Researcher: The target is a cytochrome c from Sulfurimonas, possibly a single domain of it, and the binder is a 66-residue minibinder.

Target sequence: MKKIILISVLLTISSSAYAKKIHYFSGQKEYLQQCRVCHGGSSVFVVNYTMKQWEDFMVNNGKDIGLRHINSNQYKAIQAEKKLKPYFETERYQKRLPYMNVFLKRFAKDSTNSPLKK

Starting binder: GEEREEKEEEFREEFEELLEEKIEIREFLKEAEESGEPDDDPEIFFLRKEFNEVSEALEELEEKMA

The predicted pose of the binder on its target:
């Protein structure tokens, strides 16, 4: 009669695995290219909100804030001058939004890495 | 095996991405310096910090790929 071998779950996975770097510059670059023209630099605008406020702004994968831009008088005036699809309706916006979200939260006023906390 | 080859490819792809990013940040910082942007601007400070973090990640990858 064989003894029941206790299955050892003590396989401590050695943390030799590489943790992929979070690419904050990708989000910062997108903000500077698409948002700065109206809102100013991220050290002027992004730092005014908390991480939670940024998360709340970006609900529904940024669709709500996108619609607010499209429906605003300022944005409509810009769109009347152009015949192109609004940025917030583009595939680029959806593809780049995750990178912007990570950057915005890092730059938020209550982030441990906020530029306000030098 | 096949799993090892896939991990090595993933390391090479991440290395190339980080290297491109390092170059882009360096060029951005150079243009900012030539434009007279102050060193204590929070956006410049953040970019220098990111440059260092990307450089450290590149060094770590080189060690794992060696």
């Amino acid at each position: 009669m064989k003894k029941i071998i206790l299955i050892s779950v003590l396989l401590t996975i050695s943390s030799s695995a590489y943790a992929k770097k979070i690419h904050y510059f990708s989000g910062q670059k997108e903000y500077l290219q698409q948002c700065r023209v109206c809102h100013g630099g991220s050290s002027v605008f992004v730092v005014n909100y908390t991480m939670k406020q940024w998360e709340d702004f970006m609900v529904n994968n940024g669709k709500d804030i996108g619609l607010r831009h499209i429906n605003s008088n300022q944005y409509k005036a810009i769109q009347a001058e152009k015949k192109l699809k609004p940025y917030f309706e583009t595939e680029r916006y959806q593809k780049r939004l995750p990178y912007m979200n990570v950057f915005l939260k890092r730059f938020a006023k209550d982030s441990t890495n906020s530029p306000l906390k030098k | 095996g096949e799993e090892r080859e896939e991990k090595e490819e993933e390391f090479r792809e991440e290395f190339e991405e980080l290297l491109e990013e390092k170059i882009e940040i360096r060029e951005f910082l150079k243009e900012a310096e030539e434009s007279g942007e102050p060193d204590d601007d929070p956006e410049i400070f953040f970019l220098r910090k990111e440059f260092n973090e990307v450089s450290e990640a590149l060094e770590e990858l080189e060690e794992k790929m060696a």

Where do they meet?

Modeller: The binder's two helices lie against a site that includes the target's loop residues Y18, K20, K21 and H23, a helical stretch from Y24 to R36, and patches around S42 and R106. All structures and effects described here are computed, not measured.

Researcher: What does E53->Y do, in the binder's second helix?

Modeller: It is predicted to impair binding severely. The glutamate forms salt bridges with target K21 and R106, whereas the mutant has no reliable placement. A neutral ring probably cannot replace an acid between these positive side chains.

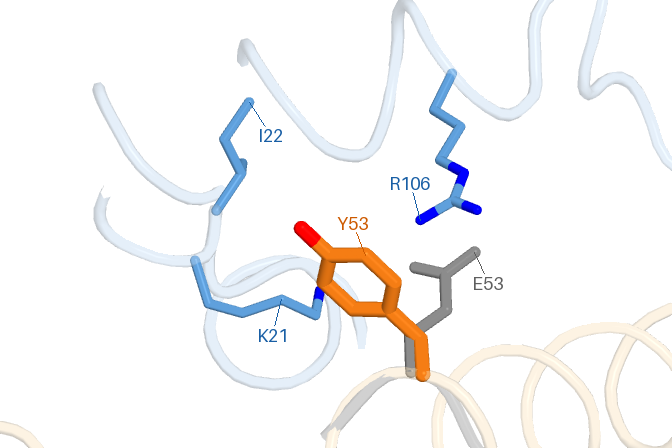
E53->Y overlaid on the earlier pose near target K21, I22 and R106, with the old side chain gray, the new one orange and target residues blue. Here and below, any dashes link polar atoms that lie close in one sampled model; some don't hold up in repeat predictions, and the text doesn't count them.

Researcher: And F28->V, in the first helix?

Modeller: That mutant falls far below the starting design in silico. The phenylalanine rests against target L32, and with valine the docking becomes uncertain. The shorter side chain may not reach that hydrophobic surface.

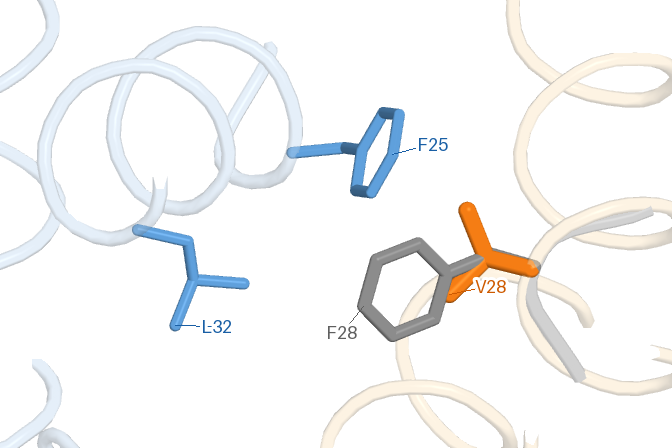
F28->V overlaid on the earlier pose, with target F25 and L32.

Researcher: What about K49->T, in the second helix?

Modeller: It underperforms in silico. The lysine sits near target R106, so removing its like charge might seem helpful, yet no dependable arrangement emerges. The contacts don't explain this.

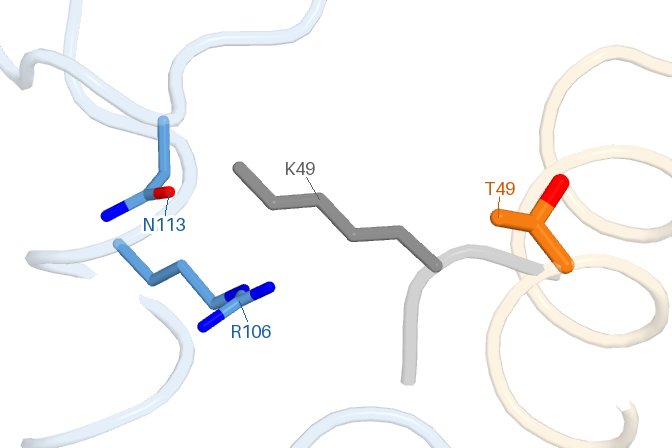
K49->T beside target R106 and N113.

Researcher: How does E21->H fare, in the first helix?

Modeller: Predicted binding is greatly impaired. The glutamate hydrogen-bonds to target H23 and lies against both H23 and F25. The mutant cannot be placed with confidence, perhaps because a rigid ring cannot reproduce the carboxylate's bonding geometry.

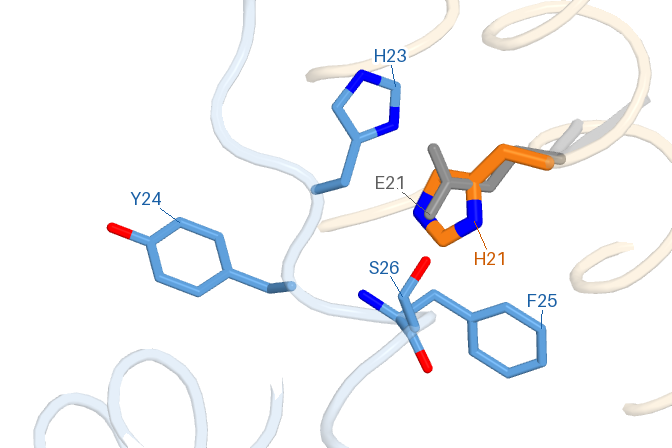
E21->H overlaid on the earlier pose, with target H23, Y24, F25 and S26.

Researcher: And E14->R, earlier in that helix?

Modeller: It underperforms badly in silico. Binder E14 touches target Y18, forms a salt bridge with K20 and hydrogen-bonds to H23. Arginine leaves the docking unresolved, plausibly because it turns attraction to the lysine into repulsion.

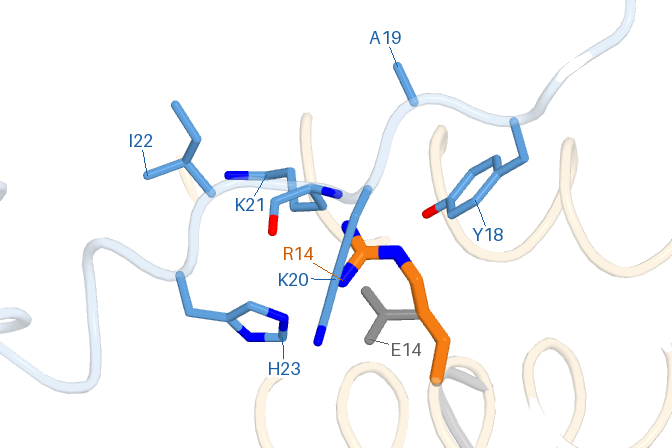
E14->R overlaid on the earlier pose, with target residues Y18 through H23.

Researcher: What about E14->G?

Modeller: This too is predicted to impair binding sharply. Glycine removes the side chain that meets the target loop and may also loosen the helix, and no clear placement results. The starting sequence remains the working design.

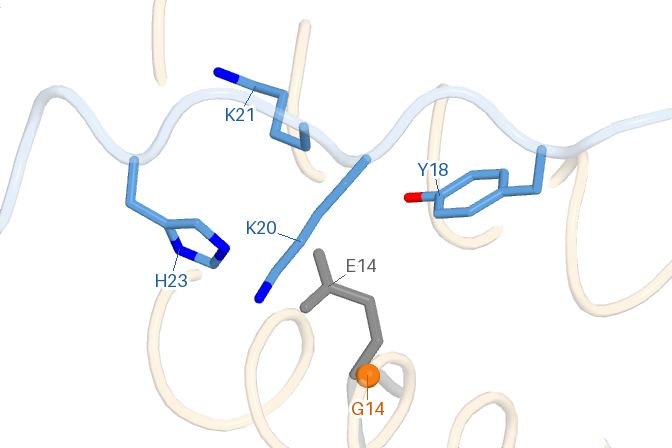
E14->G overlaid on the earlier pose, with target Y18, K20, K21 and H23.

Researcher: What happens with E43->D, in the second helix?

Modeller: It outperforms the start in silico and becomes the working design. Glutamate touches target G41 and hydrogen-bonds to the side chain and backbone of S42. Aspartate keeps those bonds, adds hydrogen bonds to target Q28 and touches L32, while binder E21 gains a bond to the backbone of target F25. The shorter acid may let the helices settle closer.

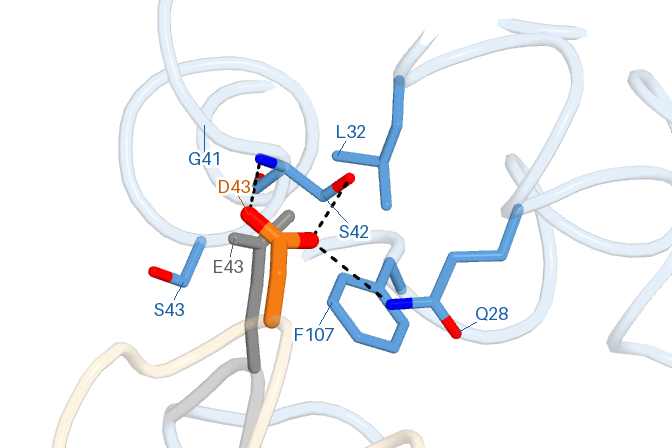
E43->D among target Q28, L32, G41, S42, S43 and F107.

Researcher: On that background, what does E24->D do?

Modeller: Predicted binding is essentially unchanged, and the mutation is not kept. Either acid at this first-helix position leans on target F25, so the extra length seems unimportant.

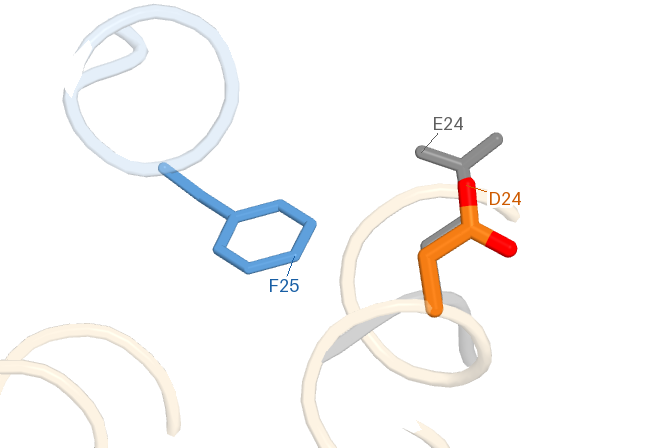
E24->D beside target F25.

Researcher: How does E53->Y behave with D43 present?

Modeller: It underperforms the working design by a wide margin in silico. Tyrosine cannot make the glutamate's salt bridges to target K21 and R106, and the placement is again uncertain, suggesting that charge matters here.

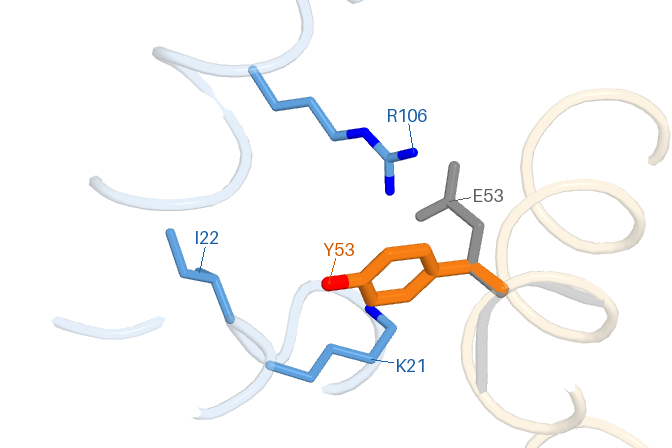
E53->Y overlaid on the earlier pose, with target K21, I22 and R106.

Researcher: And E14->N?

Modeller: Binding is predicted to suffer greatly. In the working design, E14 touches target Y18 and pairs with K20, but the mutant finds no convincing position. Asparagine is polar yet neutral, so polarity alone appears insufficient.

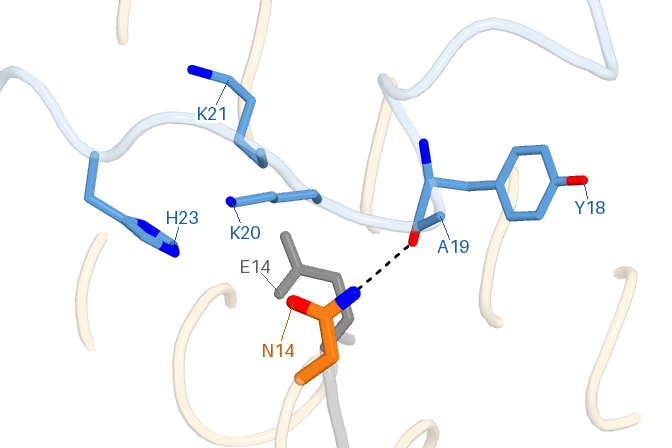
E14->N near target Y18, A19, K20, K21 and H23.

Researcher: What about L18->I, in the first helix?

Modeller: This mutant underperforms in silico. Both side chains lie against target K21 and H23, but other contacts change. Binder E14 gains hydrogen bonds to target Y18 and the K21 backbone, binder D43 loses a hydrogen bond to target Q28, and binder E53 loses its bridge to target K21. Branching nearer the backbone may subtly alter the fit.

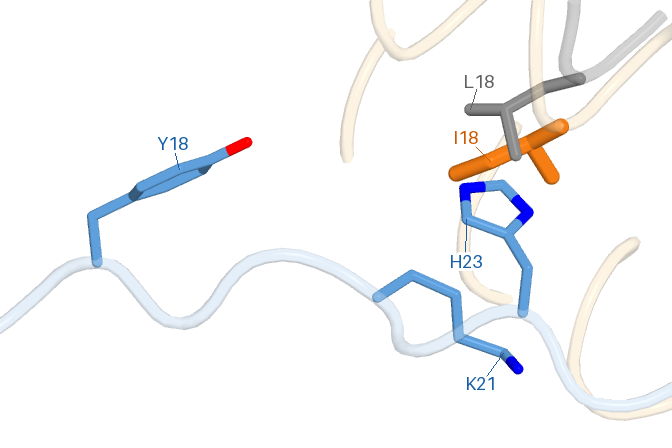
L18->I with target Y18, K21 and H23.

Researcher: What does A57->W do, in the second helix?

Modeller: It is predicted to impair binding heavily. Alanine sits against target K21, whereas tryptophan meets H23 and F25 and the binder shifts. New contacts form, including a salt bridge from binder E21 to target R96, but E21's hydrogen bond to target H23 disappears, as does packing against target K20 and K21 by binder E14 and L18. The ring probably cannot fit the original arrangement.

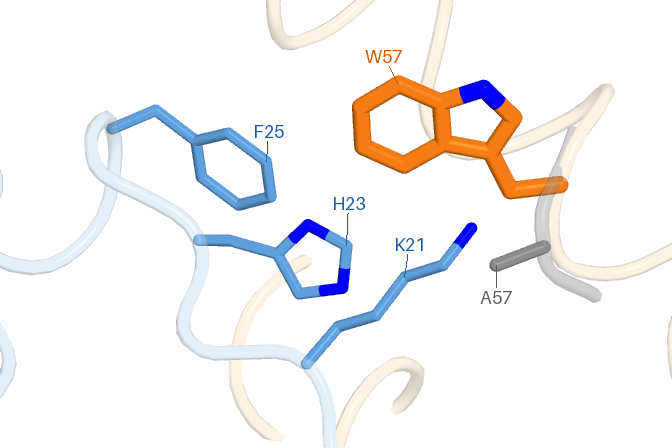
A57->W with target K21, H23 and F25.

Researcher: And E21->Y?

Modeller: In silico, it does far worse than the working design. The glutamate hydrogen-bonds to target H23 and the F25 backbone, while tyrosine yields no trustworthy docking. As with histidine, a ring seems a poor substitute for the flexible acid.

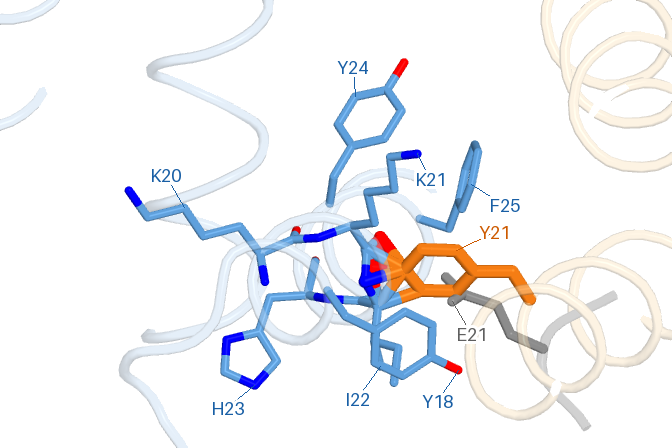
E21->Y near target Y18 and K20 through F25.

Researcher: What about A32->F, in the first helix?

Modeller: It is predicted to improve binding greatly, and it joins D43 in the working design. Alanine has no consistent contact, but phenylalanine reaches target L32 and R36, likely covering exposed surface, since an aromatic ring suits both leucine and arginine. Binder F28 also gains contact with target Q33, and binder D41 and D43 form salt bridges with target R36. The gain comes despite losing D43's bonds to target Q28 and binder E53's bridge to target K21, so these appear dispensable here.

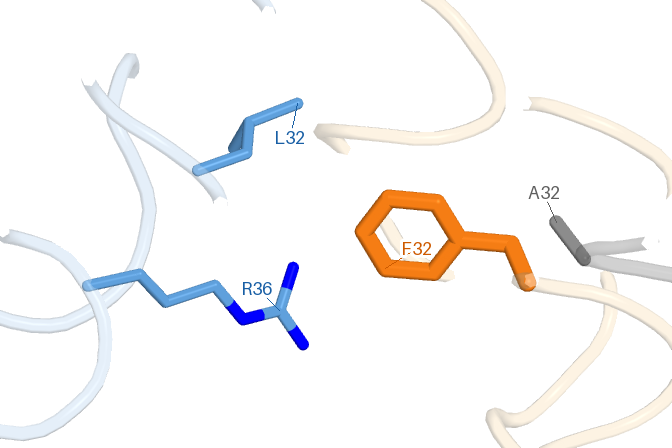
A32->F beside target L32 and R36.

Researcher: How does F28->L fare from there?

Modeller: It underperforms severely in silico. The phenylalanine now spans target F25, K29, L32 and Q33, of which leucine retains only F25 and K29. The binder shifts, gaining a salt bridge from its E24 to target K29 but losing the one from its E14 to target K20. Together with the valine result, this suggests that the broad ring helps seat the helix.

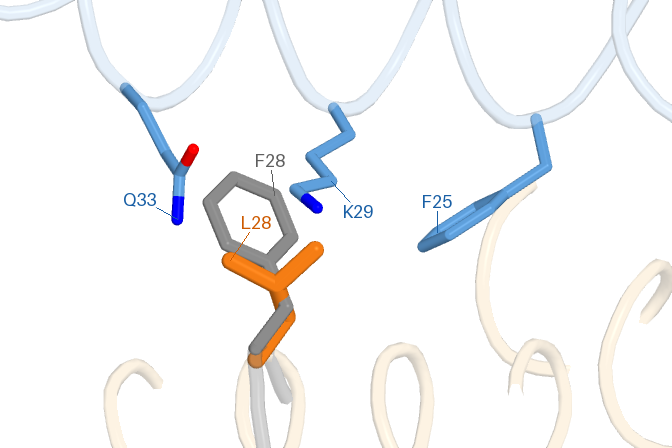
F28->L with the old binder overlaid on the new pose, near target F25, K29 and Q33.

Researcher: And E14->D?

Modeller: It performs about the same in silico, so E14 stays. Aspartate gives up the contacts with target Y18 and H23 but keeps the salt bridge to K20. Given the arginine, glycine and asparagine results, negative charge looks like the main requirement.

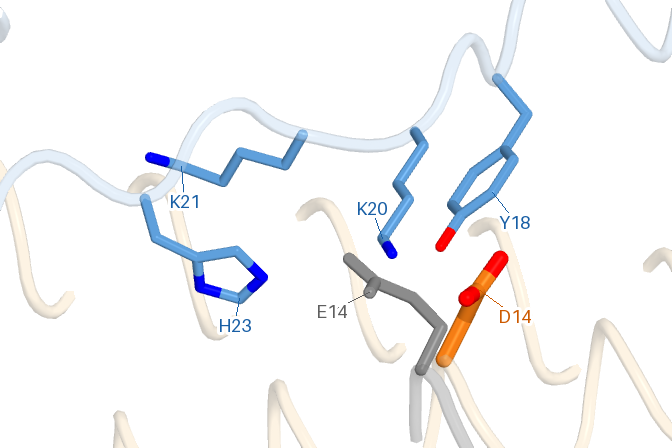
E14->D with target Y18, K20, K21 and H23.

Researcher: Which design comes out best overall?

Modeller: The E43->D/A32->F mutant, which far outperforms the start in silico and has a confidently predicted interface.

Final binder: GEEREEKEEEFREEFEELLEEKIEIREFLKEFEESGEPDDDPDIFFLRKEFNEVSEALEELEEKMA

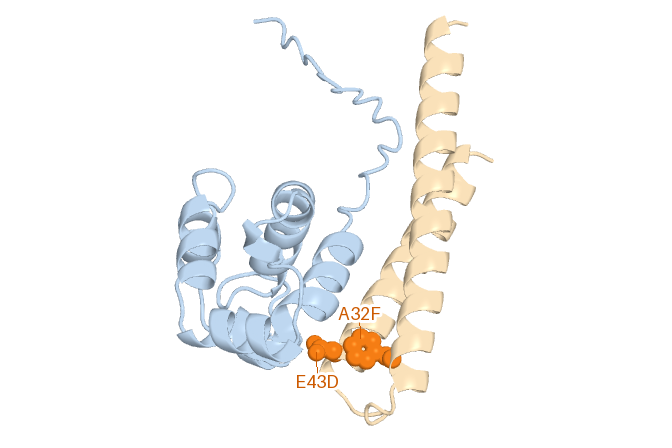
The whole final complex, with the target pale blue, the binder pale orange and the side chains from E43->D/A32->F as orange spheres.

Researcher: So what does this target want from a binder?

Modeller: The predictions favor aromatic rings at binder positions 28 and 32, covering the target helix from F25 to R36. They also favor well-placed acids: either glutamate or aspartate at 14 for target K20, glutamate at 21 for target H23 and the F25 backbone, aspartate at 43 for target S42 and R36, and glutamate at 53 for target R106. Binder F11, F46, L47 and E50 also line the interface, though no mutant tests them.

Beside target K21, the predictions prefer leucine to isoleucine at binder position 18 and alanine to tryptophan at 57. They also prefer lysine to threonine at 49, for unclear reasons. They argue against shrinking the ring at 28, crowding the target loop, or giving up the acids at 14, 21 and 53.